The target is ketol-acid reductoisomerase from Paenibacillaceae, an enzyme of branched-chain amino acid synthesis; the chain used here may be only one domain of it.

Target sequence: MTGKQEQDVDLSYFKGKTVAILGYADHGKEHALKLRNNGINVVVALRHEVASTGWVEEGFRVVSVYEAVDEADVIQVW

The site has three parts. Helices supply a greasy, partly aromatic surface that includes the target's Tyr13, Phe14, Val65, Tyr66 and Val69, with the acidic Asp70 and Glu71 close by. A strand, Val74 to Val77, offers both side chains and backbone. Loops add Arg47, Ala72, Asp73 and Trp78.

The binder is a minibinder of 94 residues.

Starting sequence: QSAFAIVFFEGNDLILLSEVDGKKYKYIYKVDEDKKTLKLIEEKELKNFEEEIKEARKYKFSPTETLKILNVLEENKKDFKYPIWIEVNKSYNQ

In silico complex, binder last:
Amino acid sequence: MTGKQEQDVDLSYFKGKTVAILGYADHGKEHALKLRNNGINVVVALRHEVASTGWVEEGFRVVSVYEAVDEADVIQVW
Amino acid sequence: QSAFAIVFFEGNDLILLSEVDGKKYKYIYKVDEDKKTLKLIEEKELKNFEEEIKEARKYKFSPTETLKILNVLEENKKDFKYPIWIEVNKSYNQ
């Protein structure tokens, strides 16, 4: 059971921000879905691409790592 | 179980703020960018991150600095029990 501290921290850090997920498999995917369900903007970063367009099956836009550092406020490494 | 971590630079040290199961920790690492390694030099439990977040947001991070830390984190991600989150501070010192 998560307490007030966990929820407050997540909301405090990401309200109005964009999160990039680097490592979109298994746990990274689950987390991306959780963030979107909480109203957080999420993109997926692919390490081997310089610039990218496209979408993953779950509907997240795909960006390169370079685009992620320009667009995102938080980058998660999974 | 929920976990996350936020990283930023304080001077030349990498600061990692981690929350695991409601417990908050501050870790201080020396970074070797050439070898892409981290050496833990300090670990302490904190009551909250309020002052550390204020301190983190005083420093200007460039996208280039963010890319450097991502490279180090990716090479060392097997050493972390939980994923690492990086806050990209695009204009804090302005």
């Amino acid at each position: 059971m998560t307490g007030k501290q966990e929820q407050d921290v997540d909301l405090s850090y990401f309200k109005g921000k964009t999160v990039a997920i680097l490592g979109y498999a298994d746990h990274g995917k689950e987390h991306a879905l959780k963030l979107r369900n909480n109203g957080i903007n999420v993109v997926v970063a692919l390490r081997h691409e310089v610039a990218s367009t496209g979408w993953v099956e779950e509907g997240f836009r795909v960006v390169s790592v370079y685009e992620a550092v320009d667009e995102a406020d938080v980058i998660q490494v999974w | 179980q929920s976990a996350f971590a936020i990283v930023f630079f304080e001077g030349n040290d990498l600061i990692l703020l981690s929350e695991v199961d409601g417990k908050k920790y501050k870790y201080i690492y020396k970074v070797d960018e050439d070898k892409k390694t981290l050496k833990l030099i300090e670990e302490k439990e904190l009551k909250n991150f309020e002052e550390e977040i204020k301190e983190a947001r005083k420093y200007k991070f460039s996208p280039t600095e963010t890319l450097k830390i991502l490279n180090v984190l990716e090479e060392n991600k097997k050493d972390f029990k939980y994923p690492i989150w990086i806050e990209v501070n695009k204009s804090y010192n302005q």

In the starting model, the binder's second helix lays Pro63, Thr66, Leu67 and Leu70 against the target's hydrophobic residues, while Glu74 forms a salt bridge with Arg47. The binder's last strand runs beside the target's strand, with backbone hydrogen bonds from Ile84 to Val77 and from Ile86 to Ile75. Nobody has measured binding for any of these designs: the structures and the verdicts on them are all computed.

The first design carries the mutation Ile86 to Val, in the last strand, where Ile86 shares a backbone hydrogen bond with the target's Ile75. The change is computed to be favorable, and it becomes the best design so far. Val86 keeps that hydrogen bond, and the neighboring Trp85 now also touches the target's Tyr13. Valine is slightly smaller but just as suited to a strand, which may let the neighborhood settle a little differently.

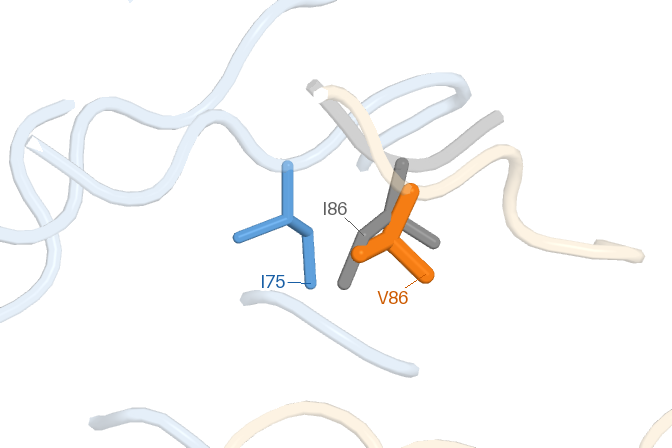
Binder residue 86 changes from Ile (gray) to Val (orange), near the target's Ile75 (blue). These views use one predicted model apiece and draw its polar contacts as dashes; the description keeps to bonds found in a majority of the models.

The second design takes Lys90 to Leu. Lys90 lies in the loop after the last strand, where its side chain hydrogen-bonds to the backbone of the target's Glu71 and forms a salt bridge with Asp73. The modelled interface deteriorates, so Lys90 stays. Leu90 makes only slight contact with the target's Tyr13 and Lys17. The likely reason is charge: leucine can neither pair with Asp73 nor hydrogen-bond to the backbone there.

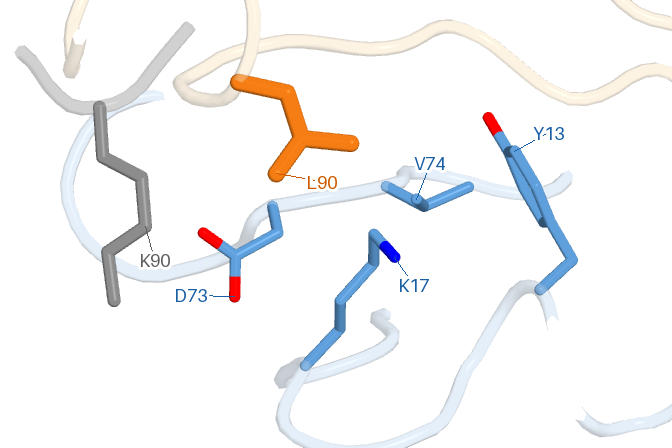
Binder residue 90 changes from Lys to Leu, with the target's Tyr13, Lys17, Asp73 and Val74 drawn.

Next comes Gly22 to Ile, in a binder loop that has no lasting contact with the target. This design is predicted to bind more weakly, and Gly22 is retained. Ile22 does not reach the target either, but the predicted placement of the binder shifts, and Trp85 and Glu87 both lose their contact with the target's Tyr13. Perhaps a bulky side chain in place of glycine disturbs the loop, though the contacts do not show how.

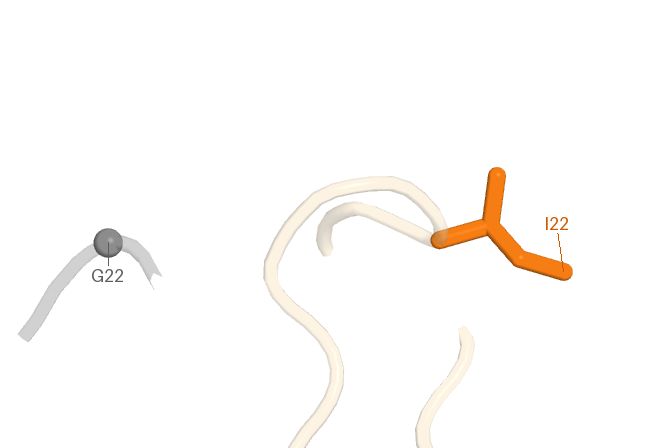
Binder residue 22 changes from Gly to Ile, with no target residue close enough to be drawn.

The fourth design changes Pro63 to Lys, on the second helix, where Pro63 rests against the target's Val69. Predicted affinity rises, and Lys63 is carried forward. The new side chain still lies against Val69, also reaches Tyr66, and forms a salt bridge with the target's Asp70. A long side chain with a positive tip plausibly suits a spot where a greasy patch borders an acid.

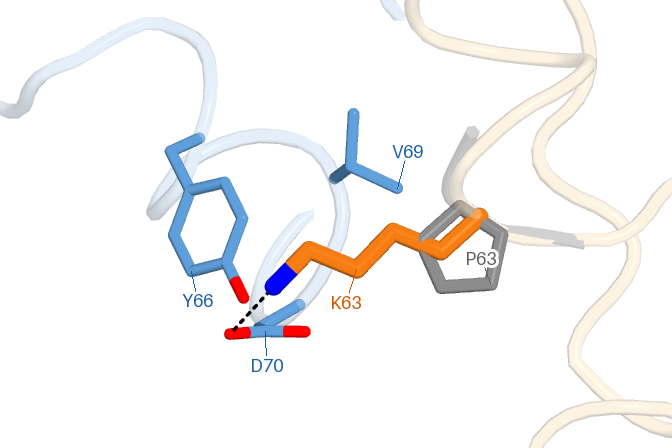
Binder residue 63 changes from Pro to Lys, beside the target's Tyr66, Val69 and Asp70.

Arg57 to Lys follows, on the binder's first helix. Arg57 does little more than graze the target's Tyr13. The swap keeps the positive charge, yet it is computed to be strongly unfavorable, and Arg57 remains. Lys57 has no lasting contact with the target. Losing so light a touch hardly accounts for so large a drop, and the contacts offer no better explanation.

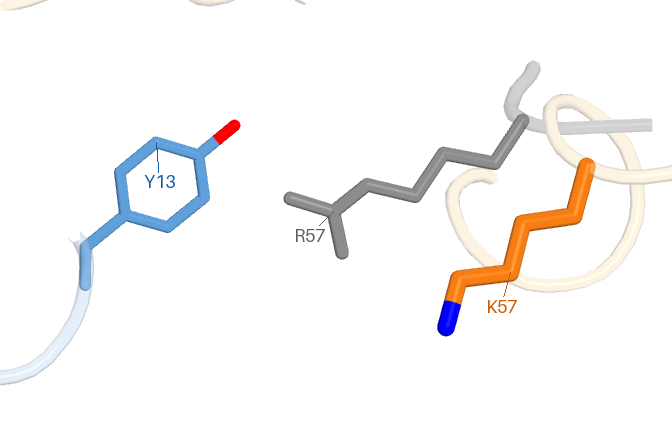
Binder residue 57 changes from Arg to Lys, near the target's Tyr13.

The sixth design makes two mutations at once: Lys63 to Val, which removes the side chain lying on the target's Tyr66 and Val69 and bridging to Asp70, and Ile84 to Phe, at the strand position that shares a backbone hydrogen bond with the target's Val77. Predicted affinity falls steeply, and neither mutation is kept. The model no longer places the binder reliably, so no new contacts can be read. Losing the lysine's charge may contribute, but the two changes cannot be separated.

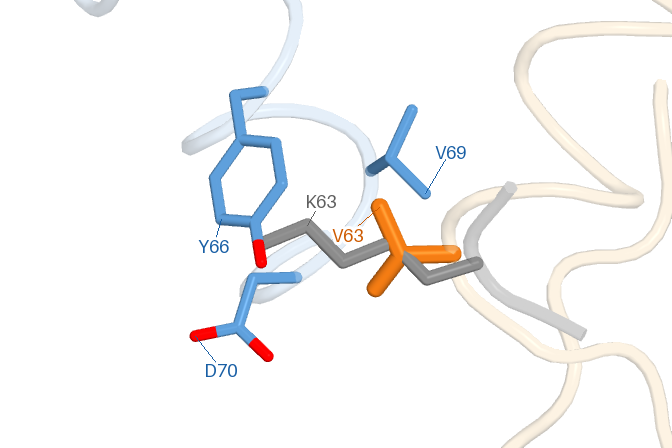
Binder residue 63 changes from Lys to Val, near the target's Tyr66, Val69 and Asp70.

Trp85 to Lys is next, in the last strand. Trp85 lies against the target's Tyr13, Phe14, Val74 and Gln76. The result is predicted to bind more weakly, and Trp85 stays. Lys85 keeps only the contact with Gln76, the binder shifts, and contacts made by Lys63, Leu73 and Glu74 are lost as well. A charged side chain is probably a poor replacement for a hydrophobic one beside two aromatic rings.

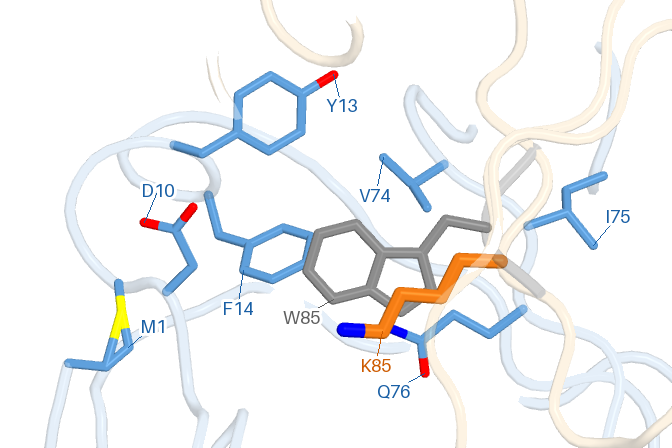
Binder residue 85 changes from Trp to Lys, with the target's Tyr13, Phe14, Val74 and Gln76 among the residues drawn.

The eighth design returns to the loop with Lys90 to Arg. In the best design so far, the side chain of Lys90 hydrogen-bonds to the backbone of the target's Asp70 and Ala72. The modelled interface is essentially unchanged, and lysine is kept. Arg90 hydrogen-bonds to the backbone of Glu71 and Ala72 and forms a salt bridge with Asp73. Both residues are positively charged, which probably explains why they serve about equally well.

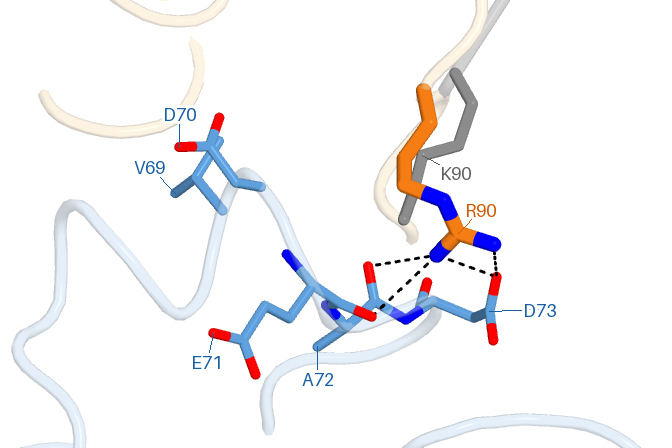
Binder residue 90 changes from Lys to Arg, near the target's Val69, Asp70, Glu71, Ala72 and Asp73.

Leu70 to Phe tests a larger hydrophobic residue on the second helix, where Leu70 sits against the target's Ile75. It is computed to be highly unfavorable, so leucine remains. Phe70 actually touches more of the target, namely Val69, Ile75 and Val77, but the binder moves, and Glu74 loses its salt bridge with Arg47 and its contact with Leu22. The ring is probably too big for the space, so its own gains come at its neighbors' expense.

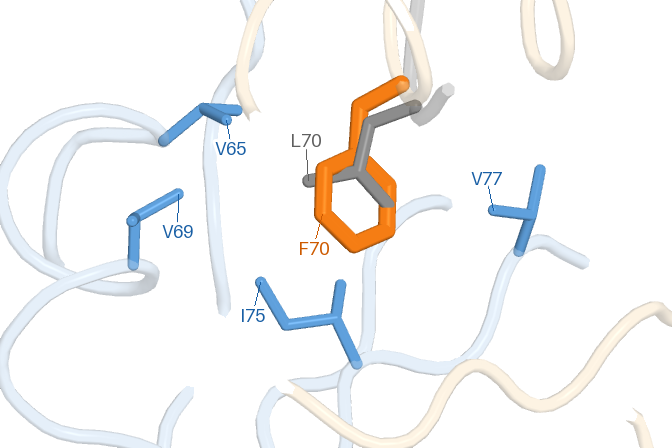
Binder residue 70 changes from Leu to Phe, near the target's Val65, Val69, Ile75 and Val77.

The tenth design pairs Asp13 to Tyr, in the binder's second strand, with Lys36 to Pro, in a loop. Neither original residue has a lasting contact with the target. Together the mutations are predicted to make the binder hold more tightly, and both are carried forward. The new residues do not touch the target either, so any benefit is presumably indirect, perhaps through the binder's own fold. Nothing here shows which of the two matters.

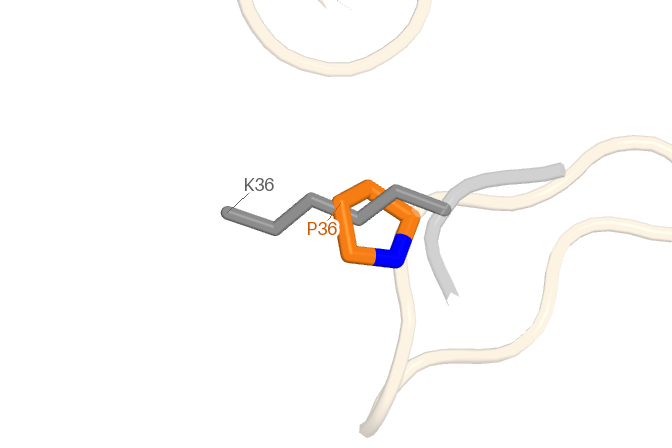
Binder residue 36 changes from Lys to Pro, with no target residue close enough to be drawn.

Pro83 to Val comes next, in the loop leading into the last strand, where Pro83 lies against the target's Trp78. The modelled interface deteriorates, and proline is retained. Yet Val83 touches Lys4, Gln76 and Trp78, and its backbone gains a hydrogen bond to Gln7. The added contacts do not explain the loss; one possibility is that the more flexible valine holds the loop less firmly than proline.

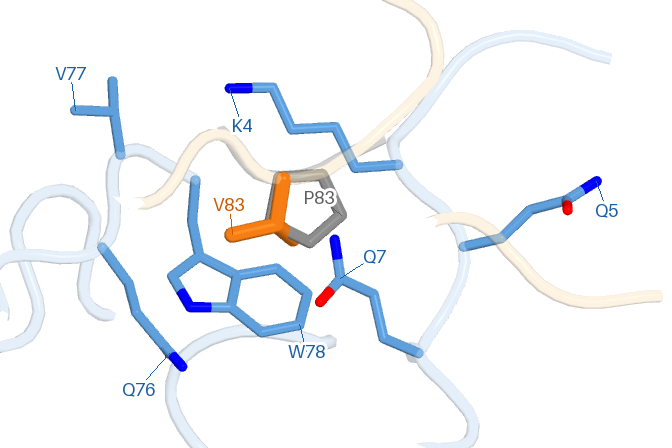
Binder residue 83 changes from Pro to Val, near the target's Lys4, Gln7, Gln76 and Trp78.

The twelfth design changes Trp85 to Ile. At this stage Trp85 rests on the target's Tyr13, Phe14 and Gln76. The change is computed to be favorable, and Ile85 joins the best design so far. It keeps both aromatic neighbors and meets Val74 in place of Gln76, which Pro83 now touches instead. A smaller, wholly hydrophobic side chain seems to suit this greasy surface at least as well as the large ring.

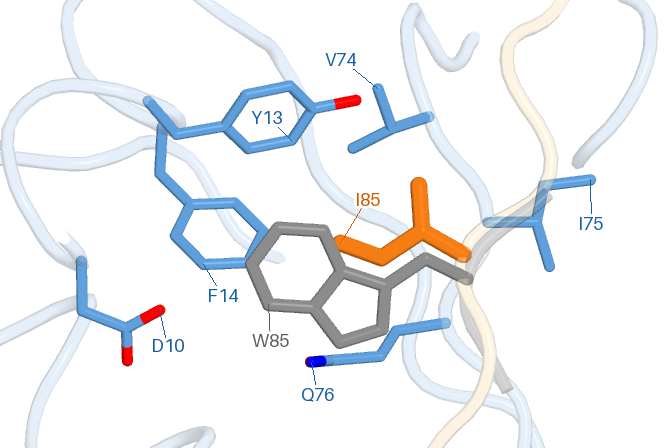
Binder residue 85 changes from Trp to Ile, with the target's Tyr13, Phe14, Val74 and Gln76 among the residues drawn.

Two neighboring mutations follow together: Ile85 to Leu, replacing the residue that touches the target's Tyr13, Phe14 and Val74, and Val86 to Ala, at the backbone hydrogen bond with Ile75. The pair is predicted to bind much more weakly, and neither is kept. Leu85 holds all its contacts and adds Gln76, and Ala86 keeps the hydrogen bond, although Phe4 loses Tyr13. Leucine and alanine both generally favor strands less than the residues they replace, which may matter here, but the blame cannot be divided.

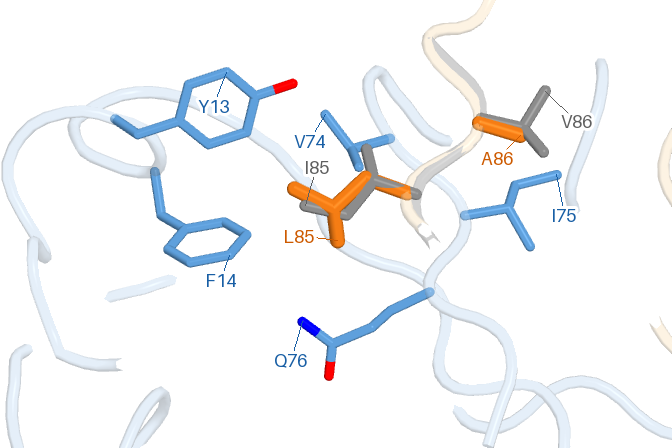
Binder residues 85 and 86 change from Ile to Leu and from Val to Ala, near the target's Tyr13, Phe14, Val74, Ile75 and Gln76.

Pro83 to Asp revisits the loop, where Pro83 now touches the target's Gln76 and Trp78. Predicted affinity drops sharply, and proline stays. Asp83 has no lasting contact with the target, and the binder shifts, costing Phe4 its contact with Tyr13 and Asn71 its hydrogen bond to Arg47. A small charged side chain is likely a poor partner for tryptophan's broad hydrophobic surface.

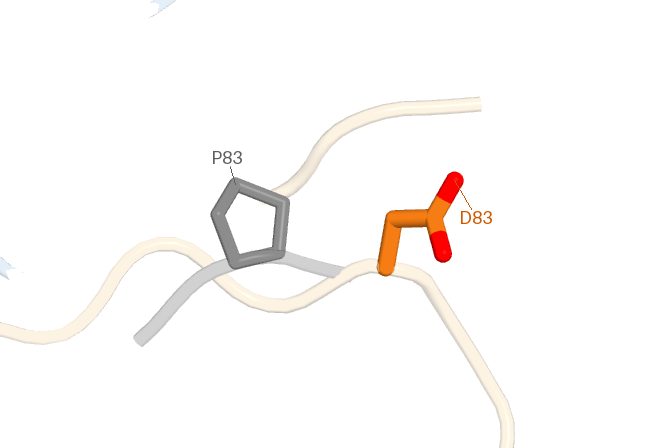
Binder residue 83 changes from Pro to Asp, with no target residue close enough to be drawn.

The fifteenth design takes Glu75 to Ala, on the second helix, removing a salt bridge with the target's Arg47. Predicted affinity hardly moves, and glutamate is kept. Ala75 touches nothing on the target, and Asn71 loses its hydrogen bond to Arg47 too. Glu74, also near Arg47, may make this second acid largely dispensable.

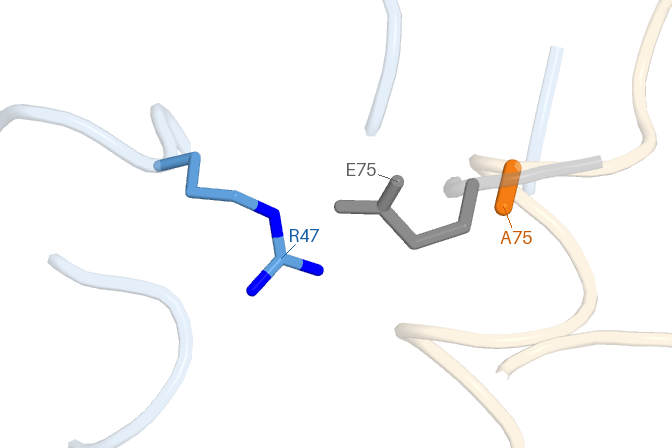
Binder residue 75 changes from Glu to Ala, near the target's Arg47.

Leu67 to Gln alters the middle of the second helix, where Leu67 lies against the target's Val65, Tyr66 and Val69. The modelled interface deteriorates badly, and leucine remains. Gln67 touches only Tyr66, and Ile85 loses Val74. The likely cause is polarity: glutamine brings an amide into a hydrophobic patch.

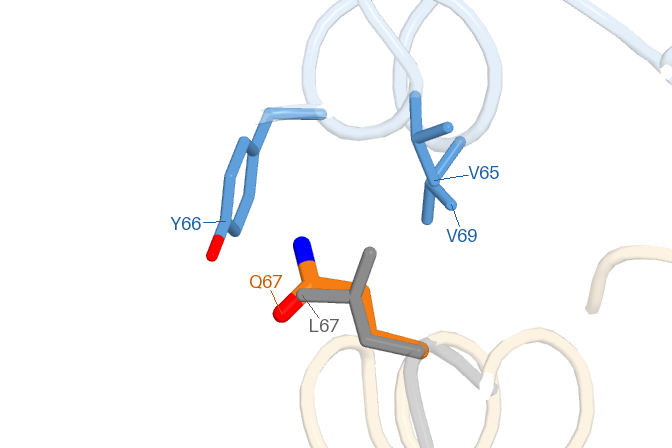
Binder residue 67 changes from Leu to Gln, near the target's Val65, Tyr66 and Val69.

The last design changes Phe4 to Tyr, in the binder's first strand, where Phe4 lies against the target's Tyr13. It is computed to be unfavorable, and phenylalanine stays. Tyr4 has no lasting contact with the target, while Pro83 loses Gln76 and Ile85 loses Phe14. The added hydroxyl may be unwelcome in this hydrophobic setting.

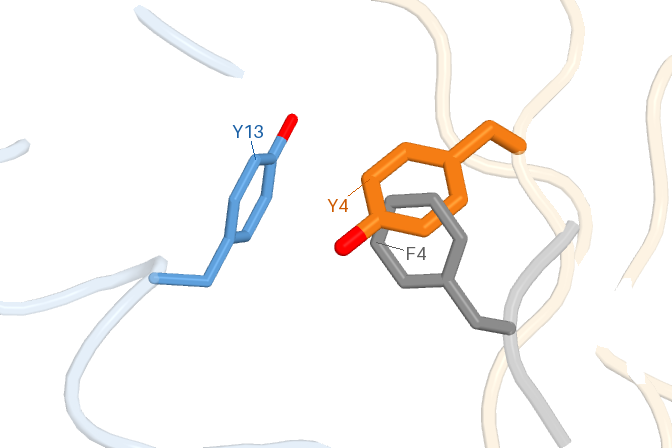
Binder residue 4 changes from Phe to Tyr, near the target's Tyr13.

The best design overall is therefore the twelfth, which combines Asp13 to Tyr, Lys36 to Pro, Pro63 to Lys, Trp85 to Ile and Ile86 to Val. It is predicted to bind far more tightly than the starting design, and its modelled interface is a confident one.

Final sequence: QSAFAIVFFEGNYLILLSEVDGKKYKYIYKVDEDKPTLKLIEEKELKNFEEEIKEARKYKFSKTETLKILNVLEENKKDFKYPIIVEVNKSYNQ

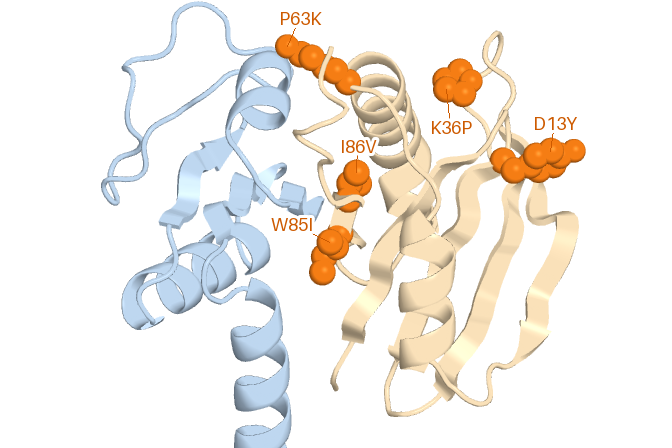
The whole final complex, with the target in pale blue, the binder in pale orange and the side chains that differ from the start as orange spheres.

What the predictions favor is a binder that meets this target with a greasy core and a few well-placed charges. On the second helix, Leu67 and Leu70 cover Val65, Tyr66, Val69 and Ile75; a polar residue at 67 or a bulkier ring at 70 is costly. Phe4 covers Tyr13, and adding a hydroxyl there does not help. At position 85, isoleucine is favored over tryptophan and lysine is disfavored; leucine was tried only alongside alanine at 86, so its own effect is unknown. Valine suits position 86, where the backbone pairs with the target's strand.

Positive charge belongs beside the target's acids: lysine at 63 near Asp70, and lysine or arginine at 90 near Asp73 and the loop's backbone. Position 83 prefers proline against Trp78, with valine worse and aspartate much worse. Near Arg47, Glu75 appears expendable as long as Glu74 is present. Some lessons lie beyond direct contact: Arg57 and Gly22 are best left alone for reasons the contacts do not reveal, and Tyr13 and Pro36 in the binder help as a pair, with their separate shares unresolved.